A leucine between a cysteine and a valine, on a short loop of the target, marks the site studied here. Lysines and arginines line the strands beside it, and a helical patch lies to one side. The target is ribonuclease P protein component 4 from a Candidatus Bathyarchaeota archaeon, and the binder is a 126-residue nanobody. None of these nanobodies was made or assayed, so every structure and binding effect is a prediction.

Target sequence: MGGKLFKEIATEIIRDLLNRAEKIIKEDKDLSLAKRYAKLALDISTKCRIKLSYVSPHIICKKCETIMIPGKTCTIRIRSKRFKHLVITCLVCGRKIRKPVIY

Starting nanobody: QVQLQESGGGLVAAGGSLRLSCAASGNTFGILNEGWYRQAPGKERELVASINKDGFTLYADSVKGRFTISRDNAKNTVYLAMASLKPEDTAVYYCAAIVDDDDDDDGYDGDSYMYWGQGTQVTVSS

Backbone model:
Amino acid sequence: MGGKLFKEIATEIIRDLLNRAEKIIKEDKDLSLAKRYAKLALDISTKCRIKLSYVSPHIICKKCETIMIPGKTCTIRIRSKRFKHLVITCLVCGRKIRKPVIY
Amino acid sequence: QVQLQESGGGLVAAGGSLRLSCAASGNTFGILNEGWYRQAPGKERELVASINKDGFTLYADSVKGRFTISRDNAKNTVYLAMASLKPEDTAVYYCAAIVDDDDDDDGYDGDSYMYWGQGTQVTVSS
Repeated sequence: MGGKLFKEIATEIIRDLLNRAEKIIKEDKDLSLAKRYAKLALDISTKCRIKLSYVSPHIICKKCETIMIPGKTCTIRIRSKRFKHLVITCLVCGRKIRKPVIY
Repeated sequence: QVQLQESGGGLVAAGGSLRLSCAASGNTFGILNEGWYRQAPGKERELVASINKDGFTLYADSVKGRFTISRDNAKNTVYLAMASLKPEDTAVYYCAAIVDDDDDDDGYDGDSYMYWGQGTQVTVSS
């Protein structure tokens, strides 16, 4: 349990971890290190009750814990059969992640 | 549908080299990503290396600097050049392709179509 100050500190740590994970992937460095940073960010967000979508634009594959970087670790396409949404396909494990498009 | 055929496995002494090949046939236009996965006895299958349609590569940390993935688009063939092989690299190596279906409409998170080869054994002796 943390107060507002702890959530602000946790938010800064989450952002730093995700930015580091993104940099690792973009620079073709250690994939497992990128996954560890992403997993730690997820663990902190859960413990501190912080929604990642509020603090970072990054998406993490929950199956393999890889940060989704378009053109590198994922592809993105738009689907509209049932509702307009993004389909993000993880290129590490094949998992699809669907996000609604909100106008 | 995509069919994948691996070749190039075998027995090699530590420090040696092998080159695996994976020829893809069938409807290859839908392929998003091709790669090599390996499974050692008693372990889960893990990504070794992959290459996407734009040429971006990913490697497992344990093989980086020793293995190189490449693709010959004219032959629809992906290669894994393995150098400085270690006994820890011993596994069945599988070629895989991730294919996205334009008609996928279930609306839920799930898995893309993954097509697998039959696997080729790589054994590295000490």

Residues are numbered sequentially along each chain, not by an antibody convention. The leucine is target L91, which initially meets nanobody N33 and I98. CDR2 lies near target G71 to T73, while the aspartate-rich CDR3 reaches toward R77, K96 and R98. Each candidate is built from and compared with the baseline, the best design so far, which begins as the starting nanobody.

## Candidate 1: M114→I

M114, in the nanobody's CDR3, only grazes target C93. Replacing it with isoleucine leaves predicted affinity about the same, and the baseline stands. I114 grazes the same cysteine, so this peripheral position seems indifferent to the choice between a flexible and a branched hydrophobic side chain.

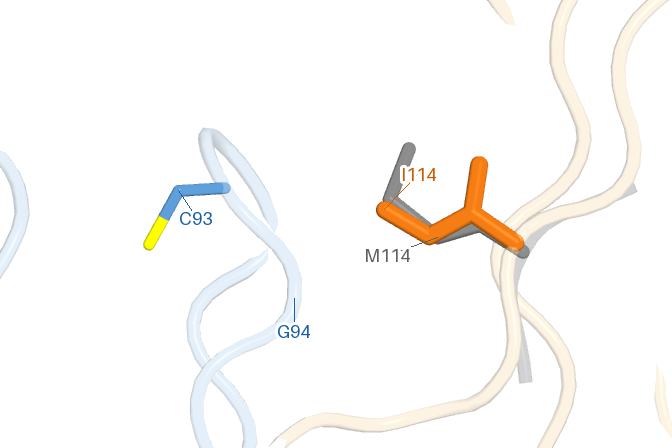
M114→I near target C93 and G94, with the old side chain gray, the new one orange and target residues blue. Throughout, dashed lines are the polar contacts of just the one model drawn; the discussion ignores those that don't recur across predictions.

## Candidate 2: N33→S + N52→S

N33 in CDR1 rests against target L91 and hydrogen-bonds to its backbone, while N52 in CDR2 bonds to the backbone of target G71. The pair is predicted to improve binding and becomes the baseline.

Both serines only brush L91 in this model, so the contacts do not explain the gain. Shorter side chains may leave more room around the leucine, but neither mutation can be credited alone.

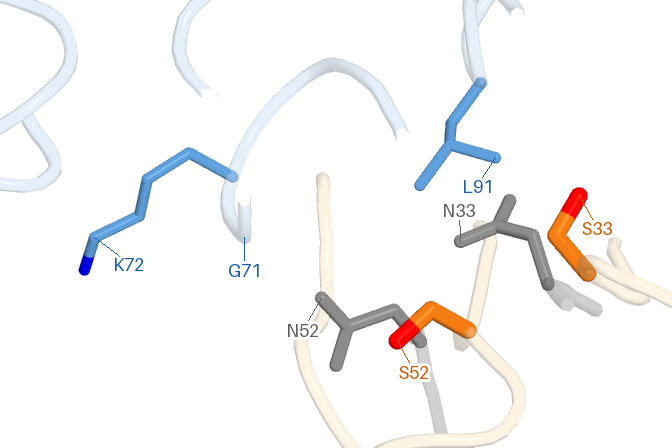
N33→S and N52→S with target G71, K72 and L91.

## Candidate 3: D100→G + G107→A

In CDR3, D100 forms a salt bridge with target R77, and G107 lightly touches target F83, H85 and R98. Predicted affinity decreases, and the candidate is set aside.

A107 gains a backbone hydrogen bond to R98, but G100 has no lasting contact. Salt bridges from nanobody D102 to R77 and from D111 to R95 also disappear. Removing a carboxylate from this basic surface is a plausible cause, although A107 may contribute.

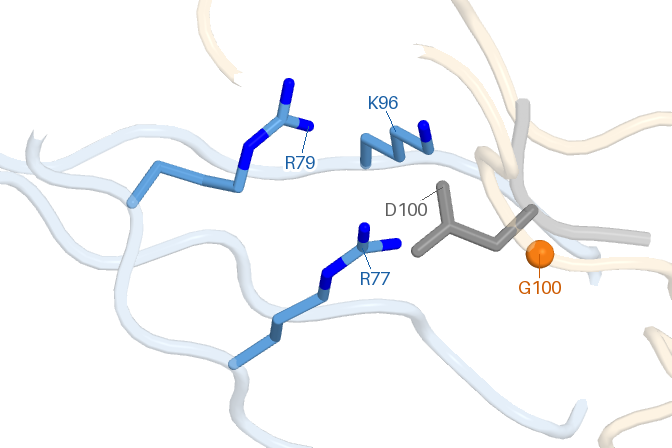
D100→G with target R77, R79 and K96.

## Candidate 4: S50→Y + G110→T

S50 in CDR2 just reaches target L91, and G110 in CDR3 makes a backbone-to-backbone hydrogen bond with target K96. These mutations are predicted to destabilize the complex severely, and both are dropped.

No reliable binding geometry emerges, leaving no new contacts to interpret. Tyrosine could crowd the leucine, or threonine could disfavor a backbone shape that glycine adopts easily.

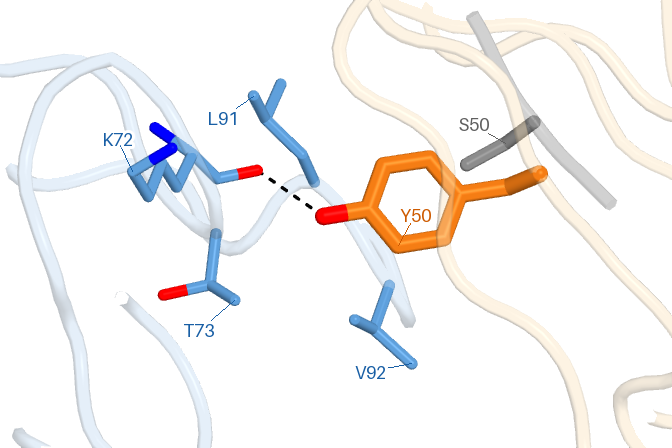
S50→Y with target K72, T73, L91 and V92.

## Candidate 5: F56→E + D109→W

F56 in CDR2 lies against target G71 and K72. D109 in CDR3 contacts target I97 and hydrogen-bonds to the backbone of R98. The combination is expected to hurt, so the baseline is kept.

E56 only skims G71 and K72, forming no salt bridge with the lysine, and W109 only skims R98. Both positions give up close contacts, and either loss could account for the result.

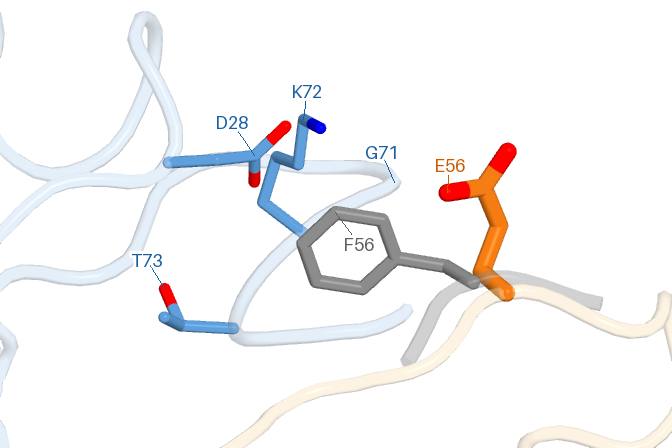
F56→E with target D28, G71, K72 and T73.

## Candidate 6: Y59→W + I98→F

Y59 in CDR2 has a glancing contact with target L31, while I98 in CDR3 fits against target L91 and G94. Predicted affinity decreases sharply, and neither mutation is retained.

The nanobody can no longer be placed with confidence. Both side chains grow, and a rigid phenyl ring may be too bulky for the L91 loop, but the tryptophan could also be responsible.

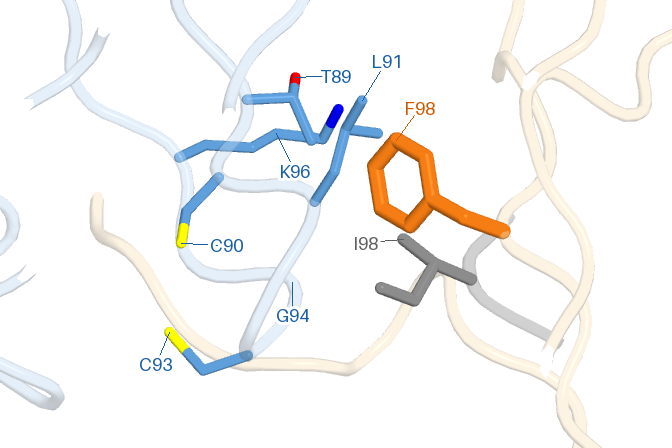
I98→F with target T89, L91, G94 and K96.

## Candidate 7: F56→W

This mutation enlarges the CDR2 ring that rests on target G71 and K72. It is predicted to make little difference, and the baseline keeps phenylalanine. W56 covers the same residues, which suggests that either flat aromatic face suits the glycine backbone and the lysine's hydrocarbon stem.

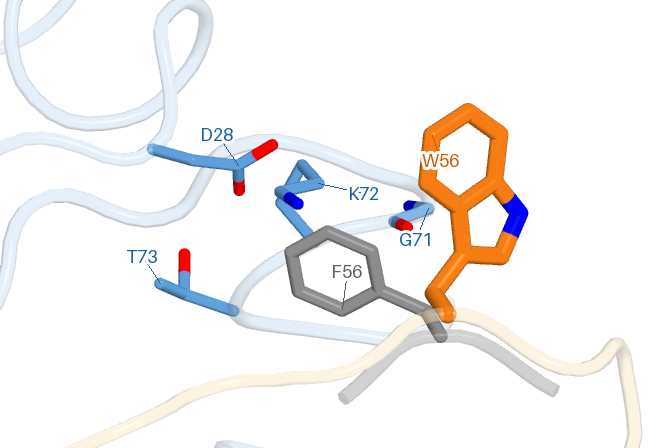
F56→W with target D28, G71, K72 and T73.

## Candidate 8: S33→A + D111→Y

S33 in CDR1 lightly touches target L91, and D111 in CDR3 forms salt bridges with target K63 and R95. The pair is predicted to impair binding and is not carried forward.

A33 keeps the light touch. Y111 lies along K63 and R95 and hydrogen-bonds to the lysine, but cannot form salt bridges. Nanobody L47 also loses contact with target V92, and S112 loses a hydrogen bond to G94. The cost could come from the missing hydroxyl at 33 or from the way tyrosine sits at 111.

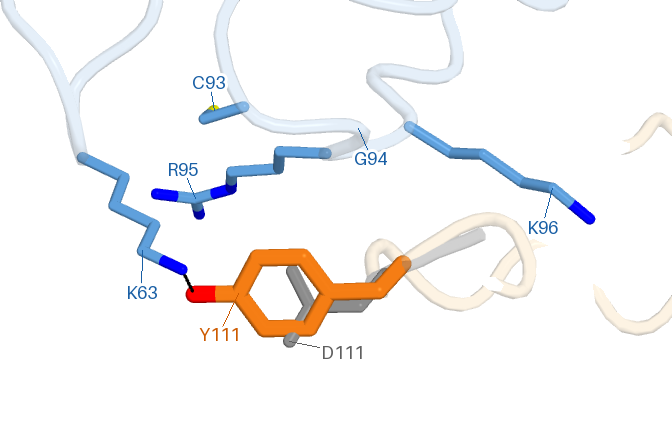
D111→Y with target K63, G94, R95 and K96.

## Candidate 9: T57→P + Y108→P

T57 in CDR2 has no consistent target contact, whereas Y108 in CDR3 hydrogen-bonds through its backbone to target R98. The two prolines are predicted to stabilize the complex greatly, and they enter the baseline.

P57 settles against target K29, while P108 only grazes R98. Nanobody L32 and S33 close in on L91, with S33 bonding to its backbone. In exchange, the contacts of L47 with V92, F56 with G71 and L58 with T73 are lost. Proline restricts backbone motion, so a stiffer loop may favor this new seating, though the two effects cannot be separated.

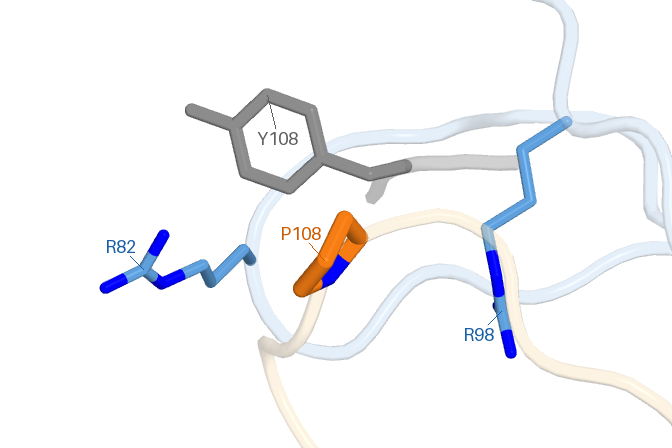
Y108→P with target R82 and R98.

## Candidate 10: P57→R + D106→R

P57 rests on target K29, and D106 in CDR3 makes only marginal contact with target R82. A large decrease in predicted affinity follows, so the baseline holds.

Neither arginine finds a steady partner. F56 slips from target I25 and K29 toward D28, and S33 loses its bond to L91, although framework D61 gains bonds to the backbone of L31 and S32. Losing the proline may unsettle CDR2, and added positive charge probably suits this basic target poorly.

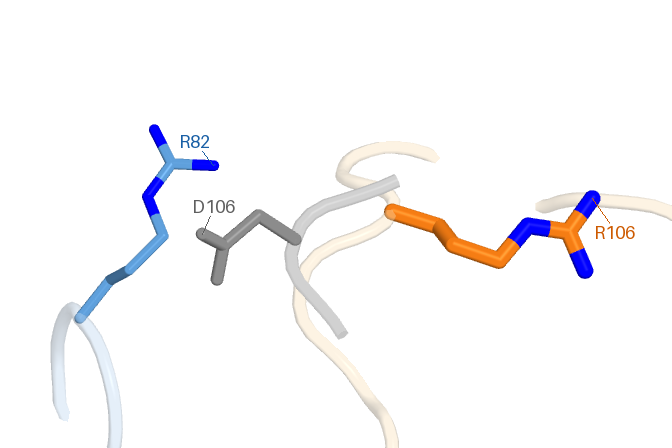
D106→R beside target R82.

## Candidate 11: D111→W

D111 lies against target R95 and pairs its charge with both R95 and K63. With tryptophan here, predicted affinity is essentially unchanged, and aspartate stays.

W111 spreads across K63, C93, G94 and R95, and nanobody D105 gains a backbone hydrogen bond to R98. Broad packing apparently compensates for the salt bridges, so lost charge alone is an unlikely explanation for candidate 8.

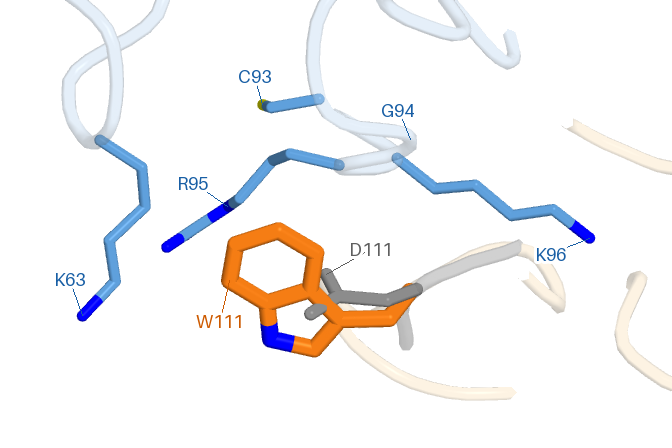
D111→W with target K63, C93, G94 and R95.

## Candidate 12: S112→A

S112 in CDR3 sits against target G94 and hydrogen-bonds to it through both backbone and side chain. Removing the hydroxyl is expected to help, and A112 joins the baseline.

Alanine keeps the backbone bond and the close fit, while neighboring D111 gains a hydrogen bond to the backbone of target K96. The hydroxyl's bond may not have repaid the cost of shedding water, or the smaller side chain may let the loop seat better.

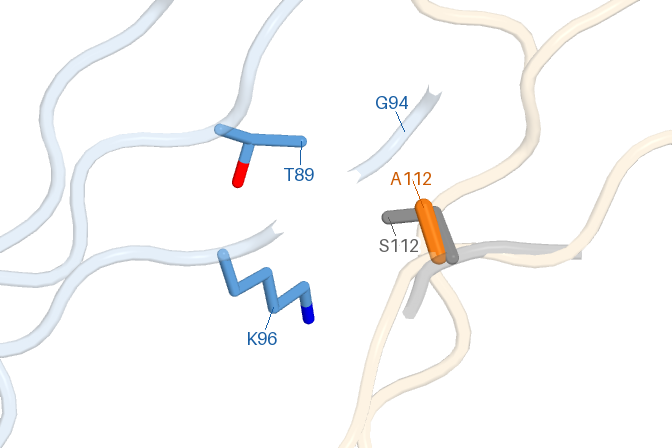
S112→A with target T89, G94 and K96.

## Candidate 13: D106→E + P108→N

Neither D106 nor P108 holds a steady target contact in the current baseline. The pair is predicted to be about neutral and is not adopted.

E106 brushes target K81, N108 makes a backbone hydrogen bond to R98, and nanobody D102 gains a salt bridge with K96. This stretch of CDR3 seems tolerant, which hints, without proving it, that P57 is the more important proline.

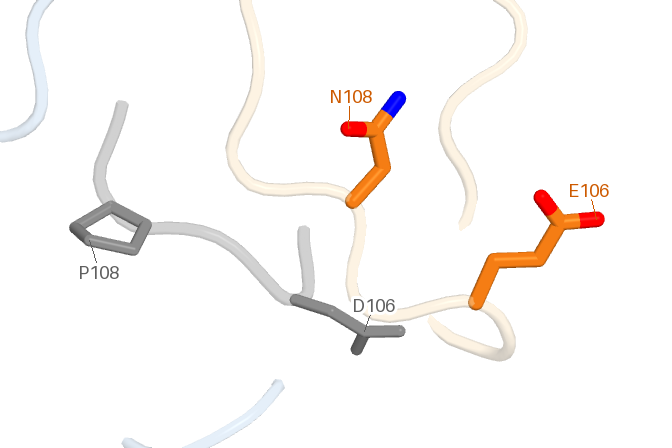
D106→E and P108→N, with the old binder laid onto the new pose and no target residue close enough to be drawn.

## Candidate 14: F56→Q + P57→Y

F56 now nestles among target I25, K26, K29 and K72, with P57 beside it on K29. Replacing both is predicted to impair binding severely, and the baseline is retained.

Q56 hydrogen-bonds to K72 but gives up the ring's packing, and Y57 only grazes D28. L32 and S33 lose their hold on L91, while L47 and D61 gain contacts. The nanobody appears to shift as a whole, suggesting that the fit of CDR2 supports that of CDR1.

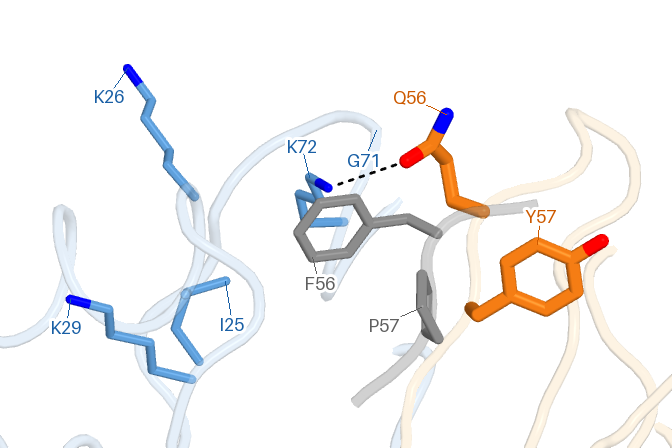
F56→Q and P57→Y with target I25, K26, K29 and K72.

## Candidate 15: S33→T + D54→T

S33 lies against target L91 and bonds to its backbone, while D54 in CDR2 just reaches target G71. The two threonines are expected to hurt considerably and are discarded.

T33 still touches L91 but loses the hydrogen bond, and T54 has no stable contact. Nanobody S52 loses its bond to G71 and F56 leaves I25 and K26, which new contacts by L58 and D61 do not offset. The extra methyl at 33 may misalign the hydroxyl, or T54 may reshape CDR2.

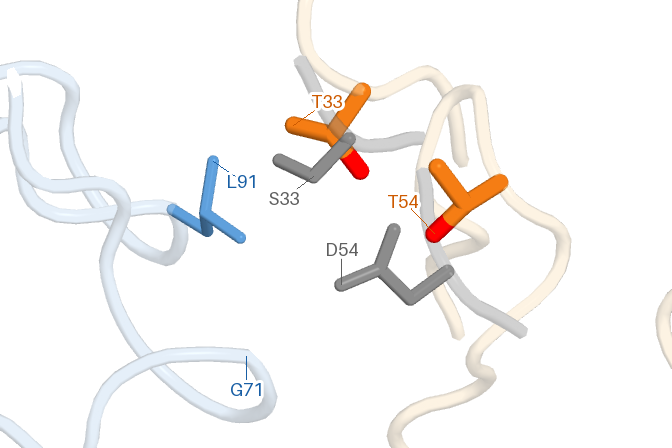
S33→T and D54→T with target G71 and L91.

## Candidate 16: L32→F

L32 in CDR1 fits against target T89 and L91. Phenylalanine is predicted to destabilize the complex drastically, so leucine remains. The model yields no trustworthy arrangement of the two proteins. Here a single mutation is responsible, probably because the larger, flat ring cannot fit where the branched leucine does.

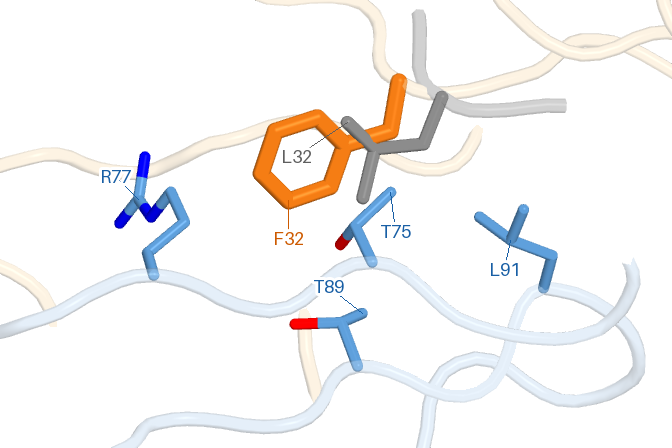
L32→F with target T75, R77, T89 and L91.

## Candidate 17: F56→I + D106→I

F56 contacts target I25, K26, K29 and K72, whereas D106 has no regular partner. Predicted affinity decreases steeply, and the baseline is unchanged.

I106 meets target R82, but I56 only skims G71. L32 and S33 again lose their hold on L91 as D61 gains contacts around D30 to S32. Hydrophobicity alone seems insufficient at 56, although the charge removed at 106 may also matter.

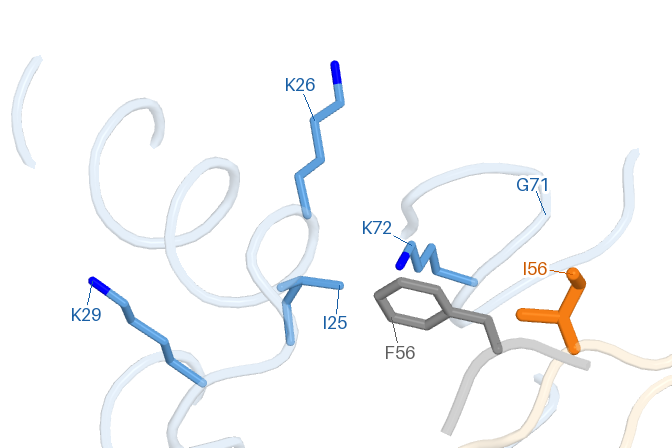
F56→I with target I25, K26, K29 and K72.

## What the target asks of a binder

The best design is candidate 12, which carries N33→S + N52→S + T57→P + Y108→P + S112→A. It is predicted to bind far better than the starting nanobody, and its interface is modelled with confidence.

Final nanobody: QVQLQESGGGLVAAGGSLRLSCAASGNTFGILSEGWYRQAPGKERELVASISKDGFPLYADSVKGRFTISRDNAKNTVYLAMASLKPEDTAVYYCAAIVDDDDDDDGPDGDAYMYWGQGTQVTVSS

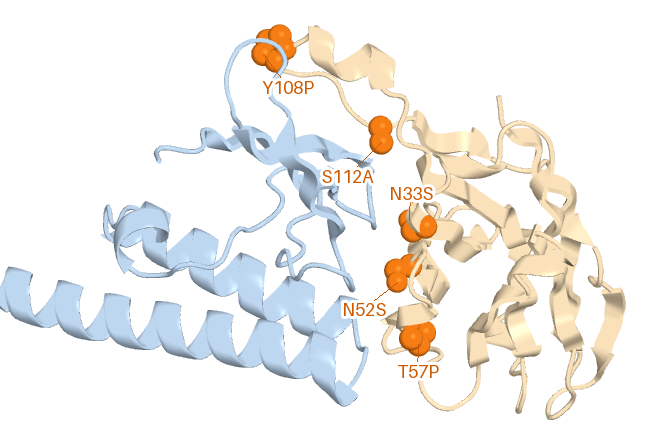
The final complex, with the target pale blue, the binder pale orange and side chains that differ from the start as orange spheres.

Around target L91, the predictions favor compact side chains and hydrogen bonds to the target's backbone. Nanobody L32 and I98 supply branched hydrophobic packing, while S33, Y37 and S52 bond to the backbones of L91, V92 and G71. A small alanine at 112 suits G94.

At the helical patch, they favor an aromatic ring at 56 and proline at 57, set against target I25, K26 and K29. L47 and L58 add packing on L31, Y59 pairs backbones with K29 and L31, and framework D61 and K64 form salt bridges with R36 and D30.

The basic strands are matched by carboxylates: D100 with target R77 and K96, D102 with R79, and D111 with R95, where tryptophan serves about equally well. Positions 106, 108 and 114 tolerate some variation.

The clearest thing to avoid is phenylalanine at 32. With the caution that paired mutations require, the predictions also disfavor bulky rings at 50 and 98, nonaromatic residues at 56, and replacing S33, P57, D100 or G110. They argue as well against adding arginines opposite an already positive surface.